# Mutations in a nanobody designed against a glutaredoxin domain-containing protein

A tyrosine on a β-strand, offering both an aromatic face and a hydroxyl group, marks this site on the glutaredoxin domain-containing protein of Phaeomonas parva. The binder is a 115-residue nanobody. All structures are computed, and every statement about binding comes from a prediction of the interface rather than a measurement.

Target sequence, possibly a single domain of the protein: MAEEETKVAAEAAGAAEEQAKGKCILLVSSTPHTQAHEKHTARGRAVLQARKIVYEEVDGANEENRELRNELFAISGKRGLYPQFFIAYGGHYFFAGDWEKIESLNEMVELDEATIASIKSADPDFLTLDELFGTCERAA

Starting binder: QVQLQESGGGLVQAGGSLRLSCAASGSVSSFYFMTWYRQAPGKQREWVATMLNPTNINYASSVEGRFTLSRDNAKNTVYLQMNSLKPEDTAVYYCNLLDSDGDYWGQGTQVTVSS

Here is the predicted structure of the unmutated complex.
């Protein structure tokens, strides 16, 4: 009984560990509908690169990605908008934010700890940019 | 390291409710993903729900509208409120925590829903 329960937990841990680290996913379009989408995508890449967050791009305009793109849009509820940021973990995707949220968090990177603590006191759901992507791999 | 302890499982009649808890102890980060999985006998493990924070919660379609995740940050505990339970919800429920150091698993809690 105890070994069997431990074995099931270990199997679950093994499967999760094979995909365990969060992967930052940037949903982009190689054929952007607007210049704003193109500009925001370039800035999103710059934000991730500046914070040394390792990420993979998913090109929503690529037909091979149609099913994944549609799944990502369903998760965020923001169909047809680019870029969008996700974290892949455990075979599933989690919406981290659109460009407005990520840019807003990027603007807060320079705030001191006391100010961040005050923001978190007023909004317990608040995460800094580094916390939001804290499970993701960082570049050297 | 982090240790996870699930609780709140048990036997309940269809249509009933249970609240599962996943309490995290040890060197818990201020930030983590918390996920519930379930596994019924003879079936593959099924993802149930994941919380990044209280406003970023994803549910499996089979439980959406019936199950609700919430958390108590002061206690490092996540709750899975399960309403309108069905016999097909019968499973061992496991919690998983992912933080910057890696992921951790509890040993599971049995939920049995009788018809």

Numbering is sequential along each chain and follows no antibody scheme. In the starting model, binder F33 and L98 rest against that tyrosine, target Y89, and binder N96 hydrogen-bonds to it. Binder N56 and N58 bond to the backbone of target F95 and Y93, respectively. Each candidate is made from and compared with the template, the best design so far.

## N53Y and T55F

Once N53Y and T55F are introduced, the predicted interaction weakens. Both original CDR2 residues graze target D125, and N53 also brushes target L127. With the aromatic replacements, the binder cannot be placed reliably. Bulky rings may fit this edge poorly, but neither mutation is tested alone. The template is unchanged.

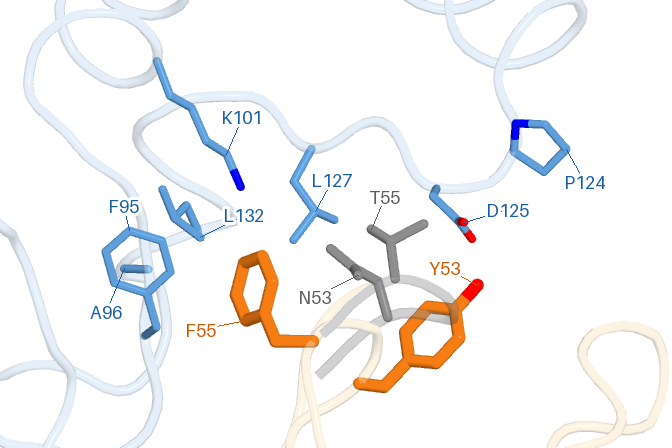
N53Y and T55F are shown with old side chains in gray, new ones in orange, and target residues, including D125 and L127, in blue. Only one of the repeated predictions is pictured each time, with dashes for its possible hydrogen bonds; a bond that most other predictions lack is treated as absent in the text.

## F31Y and T55F

Together, F31Y and T55F push predicted binding downward. In the template, F31 of CDR1 lightly touches target L127, while T55 skims target D125. The candidate adds a hydroxyl at one position and a ring at the other. Its pose is too uncertain for contacts to explain the loss, and it is discarded.

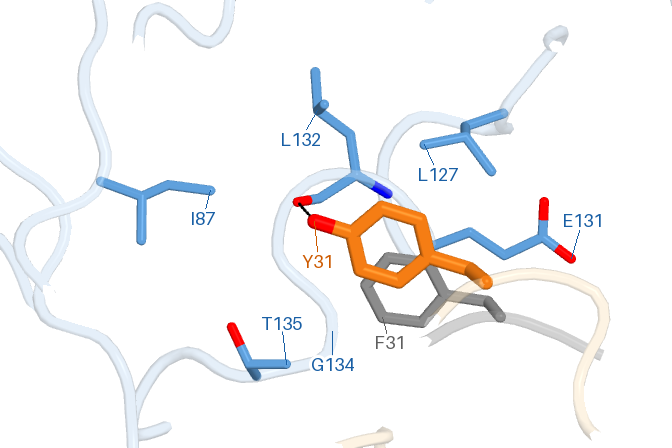
F31Y is shown near target L127, E131 and L132.

## T55Y

Following T55Y, the binder is expected to bind more weakly. Threonine's marginal contact with target D125 gives way to an unresolved pose. This single mutation, like the pairs containing T55F, suggests that position 55 accommodates a large ring poorly. Threonine stays.

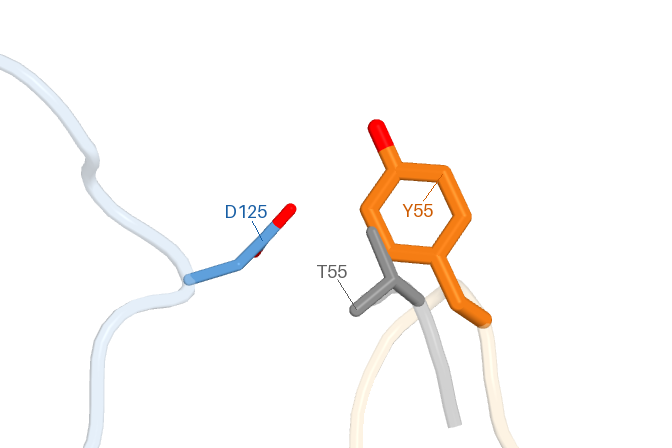
T55Y is shown beside target D125.

## S30R and N56F

For this binder, S30R with N56F hinders modelled binding. S30 in CDR1 only grazes target E131, whereas N56 in CDR2 bonds to the backbone of target F95. A phenylalanine side chain cannot form that bond, which may outweigh any attraction between arginine and the glutamate. No dependable pose confirms this, and both mutations are dropped.

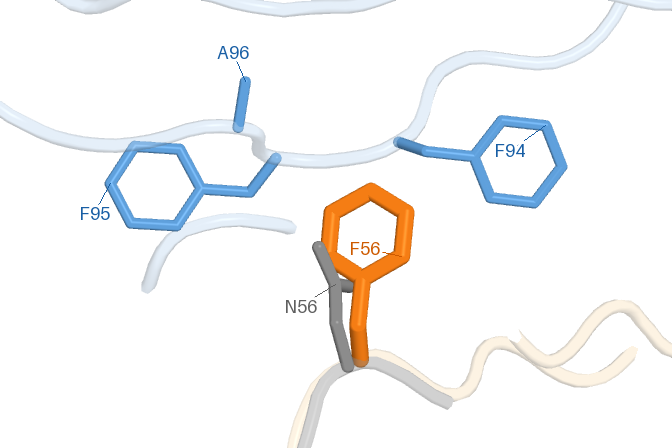
N56F is shown with target F94, F95 and A96.

## F33Y and T55E

The binder is changed by F33Y and T55E, and predicted binding is impaired. F33 in CDR1 originally nestles against target I87, Y89 and T135; the new contacts are uncertain. A hydroxyl may be unwelcome in that largely nonpolar patch, or the glutamate may repel target D125. The template stands.

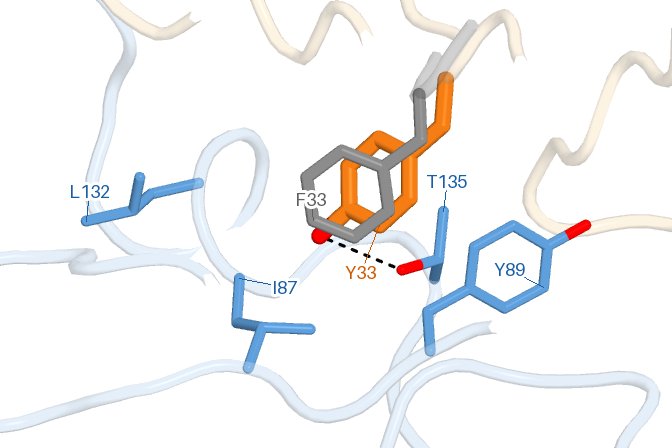
F33Y is shown among target I87, Y89, L132 and T135.

## F31V and F33R

Once F31V and F33R enter CDR1, the computed interaction weakens. Valine shortens a side chain that only just reaches target L127, and arginine puts a charge where a ring meets target I87 and Y89. Burying that charge is a plausible cost, although the candidate has no reliable placement. Neither mutation is kept.

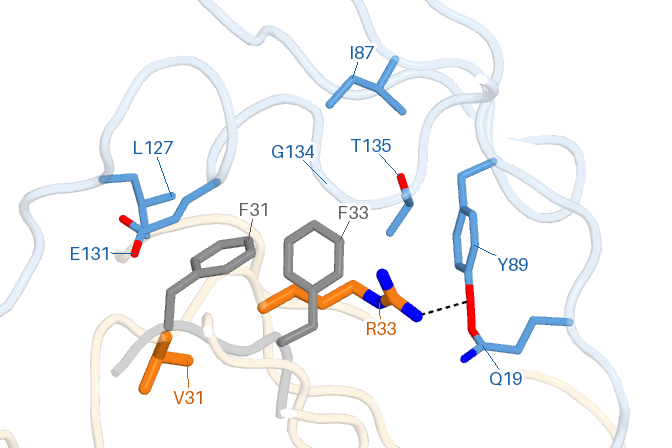
F33R and F31V are shown with target I87, Y89, L127 and T135.

## N96L and G102N

The pair N96L and G102N pushes modelled binding downward. Both lie in CDR3, where N96 bonds to target Y89 and G102 has no lasting target contact. Leucine removes a polar group, and replacing glycine may restrict the loop. An uncertain pose leaves the cause open, and the template remains.

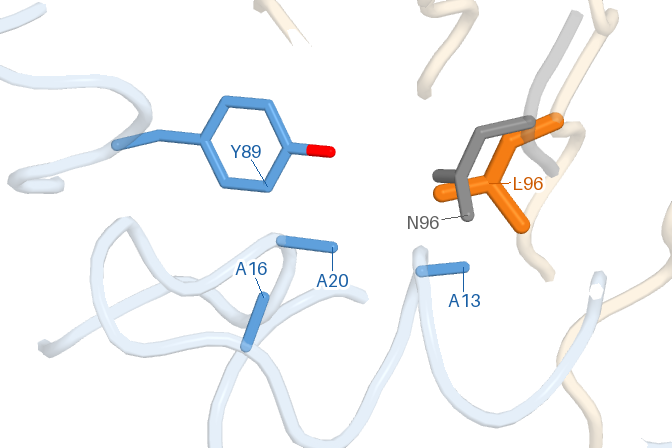
N96L is shown with target A13, A16, A20 and Y89.

## D101S

Following D101S, the binder is predicted to bind about as strongly as before. Neither aspartate nor serine at this CDR3 position engages the target consistently, so the charge appears to matter little. The mutation is not carried forward.

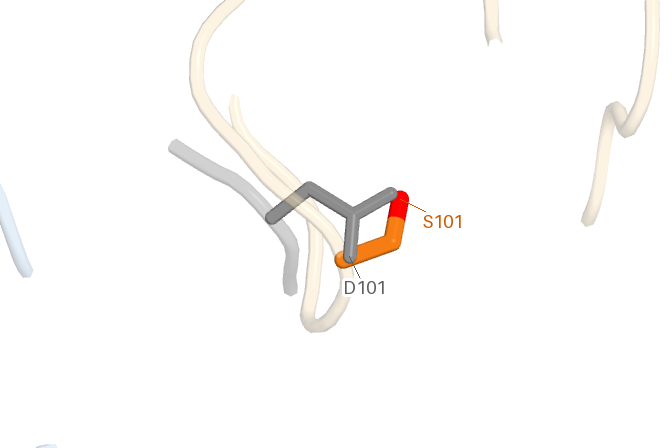
D101S is shown with no target residue close enough to draw.

## N96S and D103T

For this binder, N96S with D103T is roughly neutral for predicted binding. CDR3 loses its hydrogen bond to target Y89 and its faint contact with target A20, while binder Y32 settles against target L127. The N96 bond thus seems dispensable, or its loss is offset. The template is retained.

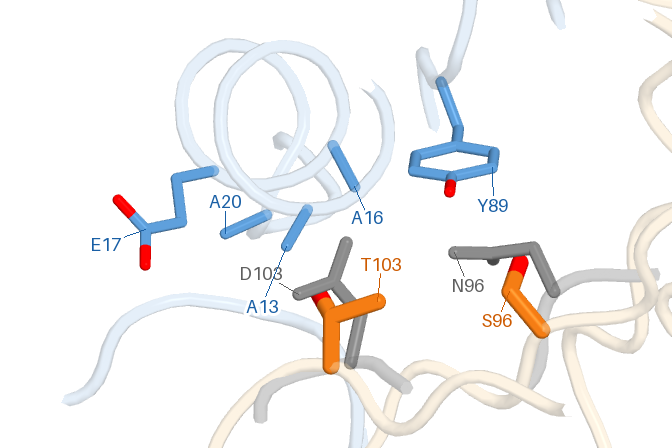
D103T and N96S are shown near target E17, A20 and Y89.

## P54Q and D103H

The binder is changed by P54Q and D103H, and predicted binding is enhanced. In CDR2, Q54 keeps proline's contact with target D125 and adds a hydrogen bond through its own backbone, which now has the NH that proline lacks. In CDR3, D103 merely brushes target A20, whereas H103 lies against target Y89. Either mutation could be responsible, and both enter the template.

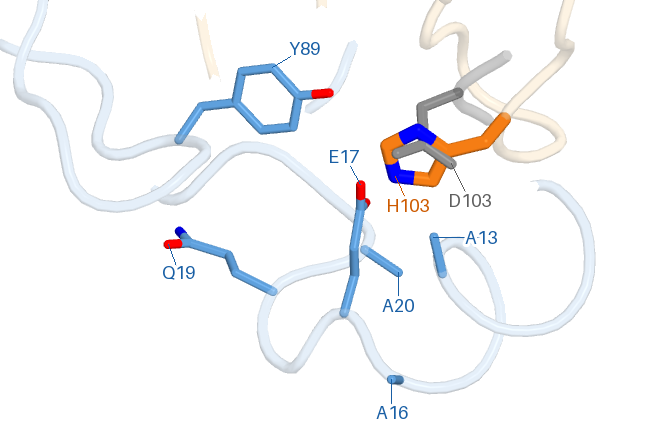
D103H is shown with target E17, A20 and Y89.

## Y32N and N96R

Once Y32N and N96R are introduced, the modelled interaction weakens sharply. In this template, Y32 of CDR1 lies across target E131, G134 and T135, and N96 only skims target Y89. Losing the broad ring or crowding the interface with arginine could be costly, but no trustworthy pose distinguishes these explanations. The candidate is discarded.

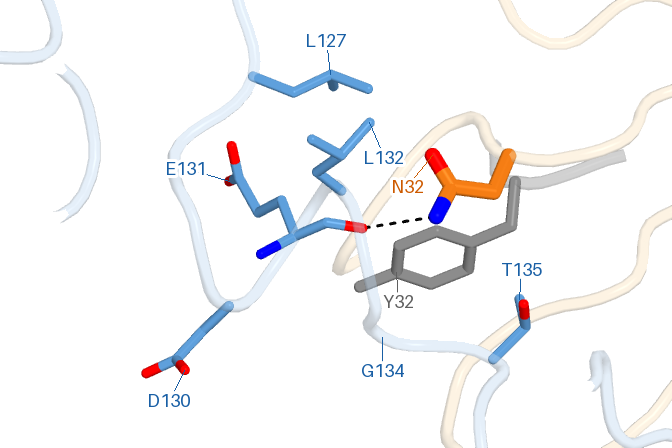
Y32N is shown near target E131, G134 and T135.

## Q54N

Q54N leaves predicted binding essentially where it is. The shorter residue loses its packing and backbone bond with target D125, and binder N73 loses a bond to the backbone of target P124. These contacts apparently contribute little, hinting that the earlier gain owes more to H103. The template keeps Q54.

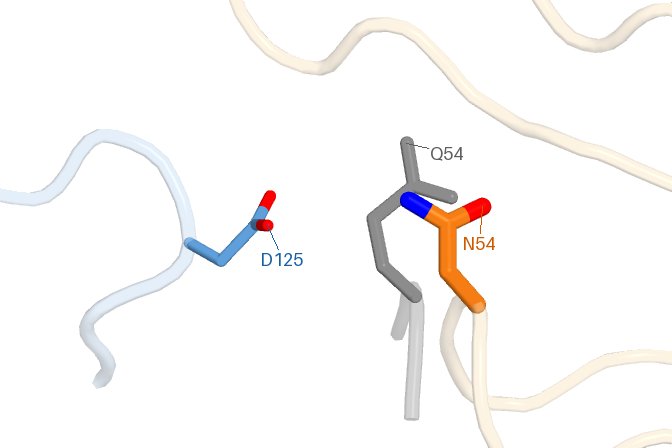
Q54N is shown beside target D125.

## F31N and N58K

Following F31N and N58K, the binder is expected to bind more strongly. F31 has no stable contact in this template, but N31 meets target L127 and bonds to the backbone of target E131 and L132, a role suited to its amide. K58 preserves the contacts with target Y93 and F94 and also reaches target H92.

Elsewhere, binder N56 and H103 gain packing against target F95 and E17, respectively, while binder Q54 and N73 release target D125 and P124. Both mutations join the template, their separate effects unresolved.

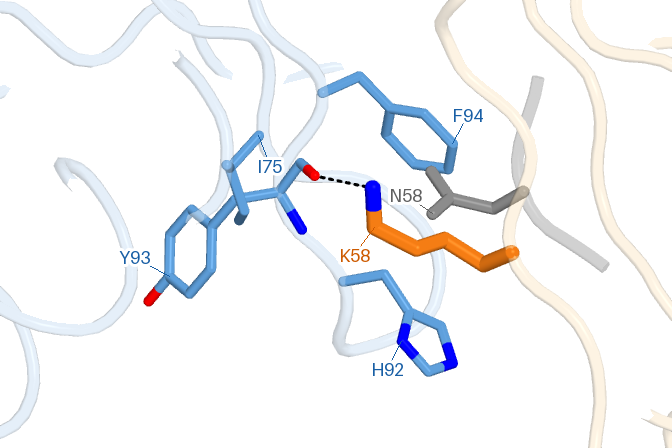
N58K is shown with target I75, H92, Y93 and F94.

## K58N and H103N

For this binder, K58N with H103N hinders computed binding. N58 retains the same partners as lysine. N103 still touches target E17 but lacks histidine's contact with target Y89 and its bond to the target Q19 backbone; binder T50 also leaves Y89. This points toward position 103 without isolating it. The template stands.

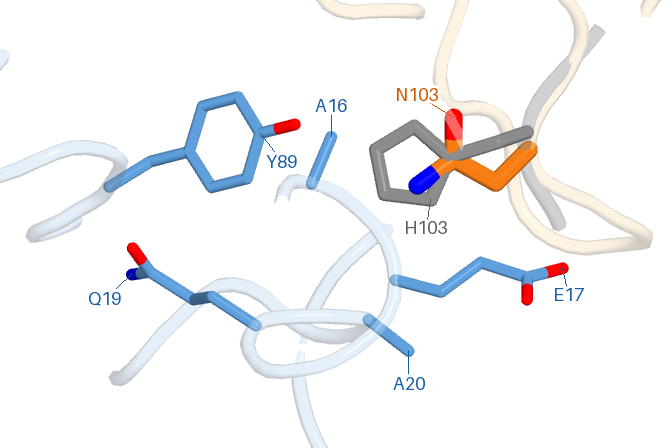
H103N is shown near target E17, Q19 and Y89.

## N31V and D99W

The binder is changed by N31V and D99W, and predicted binding suffers. Valine cannot reproduce asparagine's bonds to target E131 and L132 and only grazes target L127. In CDR3, D99 brushes target T135, while W99 finds no steady partner. The pose shifts, restoring contacts with target P124 and D125 but breaking those of binder K58 with target Y93 and binder H103 with target E17. Both mutations are dropped.

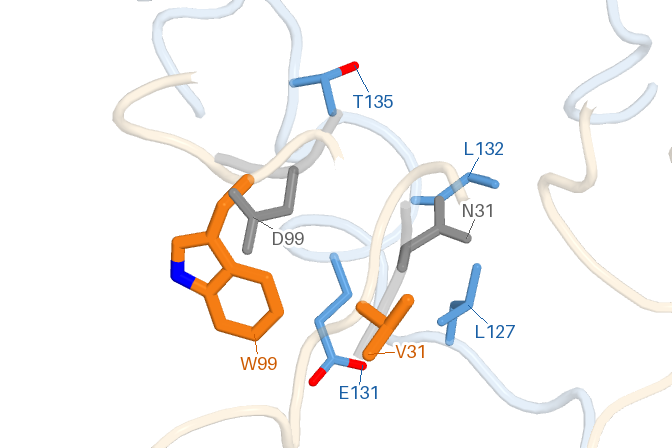
N31V and D99W are shown with target L127, E131, L132 and T135.

## L98Y

Once L98Y is introduced, the predicted interaction strengthens. This CDR3 tyrosine keeps leucine's packing against target K21 and Y89, extends to target T135, and bonds to the backbone of target G22 and T135. A ring tipped with a hydroxyl seems to suit a nonpolar surface bordered by accessible backbone. Binder H103 gains contact with target E18 and moves its backbone partner from target Q19 to A20, while binder S100 loses a bond to target K21. The candidate becomes the template.

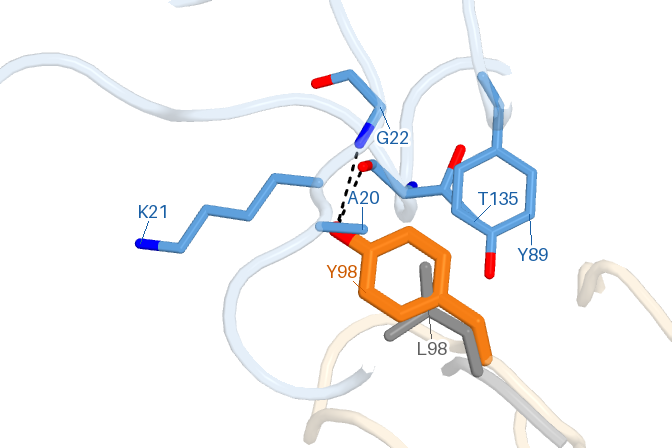
L98Y is shown among target K21, G22, Y89 and T135.

## Y98L and H103D

Together, Y98L and H103D push predicted binding steeply downward. In a shifted pose, leucine contacts target A20, K21 and Y89 but lacks tyrosine's hydrogen bonds. Histidine's contacts with target E17, E18, A20 and Y89 shrink to a glancing touch between aspartate and E17. The reversal at position 98 probably explains part of the loss, and repulsion from the target glutamates may add to it. The template is kept.

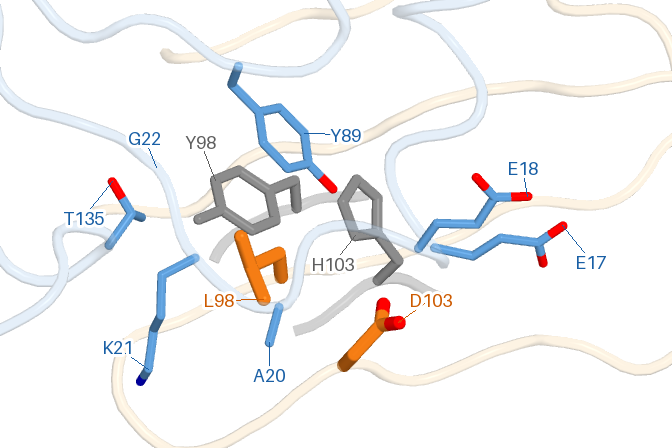
Y98L and H103D are shown with target E17, E18, K21, Y89 and T135.

## The design with F31N, P54Q, N58K, L98Y and D103H

The best design carries these five mutations. It is predicted to bind far better than the starting binder, and its interface is modelled with confidence.

Final binder: QVQLQESGGGLVQAGGSLRLSCAASGSVSSNYFMTWYRQAPGKQREWVATMLNQTNIKYASSVEGRFTLSRDNAKNTVYLQMNSLKPEDTAVYYCNLYDSDGHYWGQGTQVTVSS

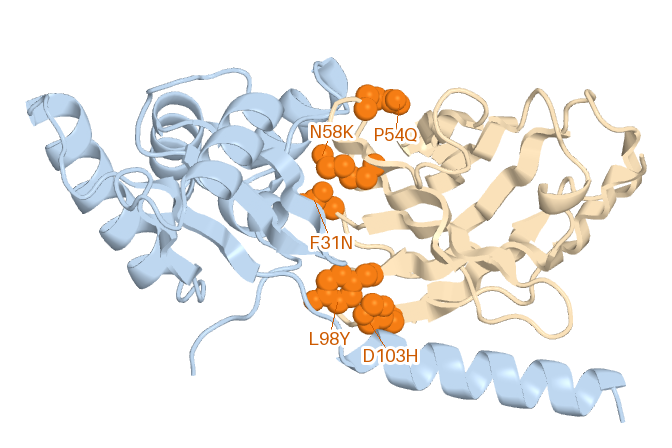
The final complex is shown with the target in pale blue, the binder in pale orange, and side chains that differ from the start as orange spheres.

The predictions favor surrounding target Y89 with rings: binder F33 for nonpolar packing, and Y98 and H103 for packing combined with bonds to the target backbone. Of the gains, only that of L98Y is isolated. Along target H92 to F95, the models favor packing from binder W47, T50 and L52, with backbone-binding polar side chains at N56 and K58. Small polar residues, binder S30 and N31, suit the region around target E131. Framework residues Y37, R45 and W105 meet target E17, with R45 forming a salt bridge.

Binder positions 54 and 101 appear tolerant of the polar exchanges tested alone. The predictions disfavor an aromatic residue at position 55. With less certainty, because the evidence comes from paired mutations, they also disfavor replacing Y32, F33 or N56, placing valine at 31, putting leucine or arginine at 96, and bringing an acidic side chain at 103 toward target E17 and E18.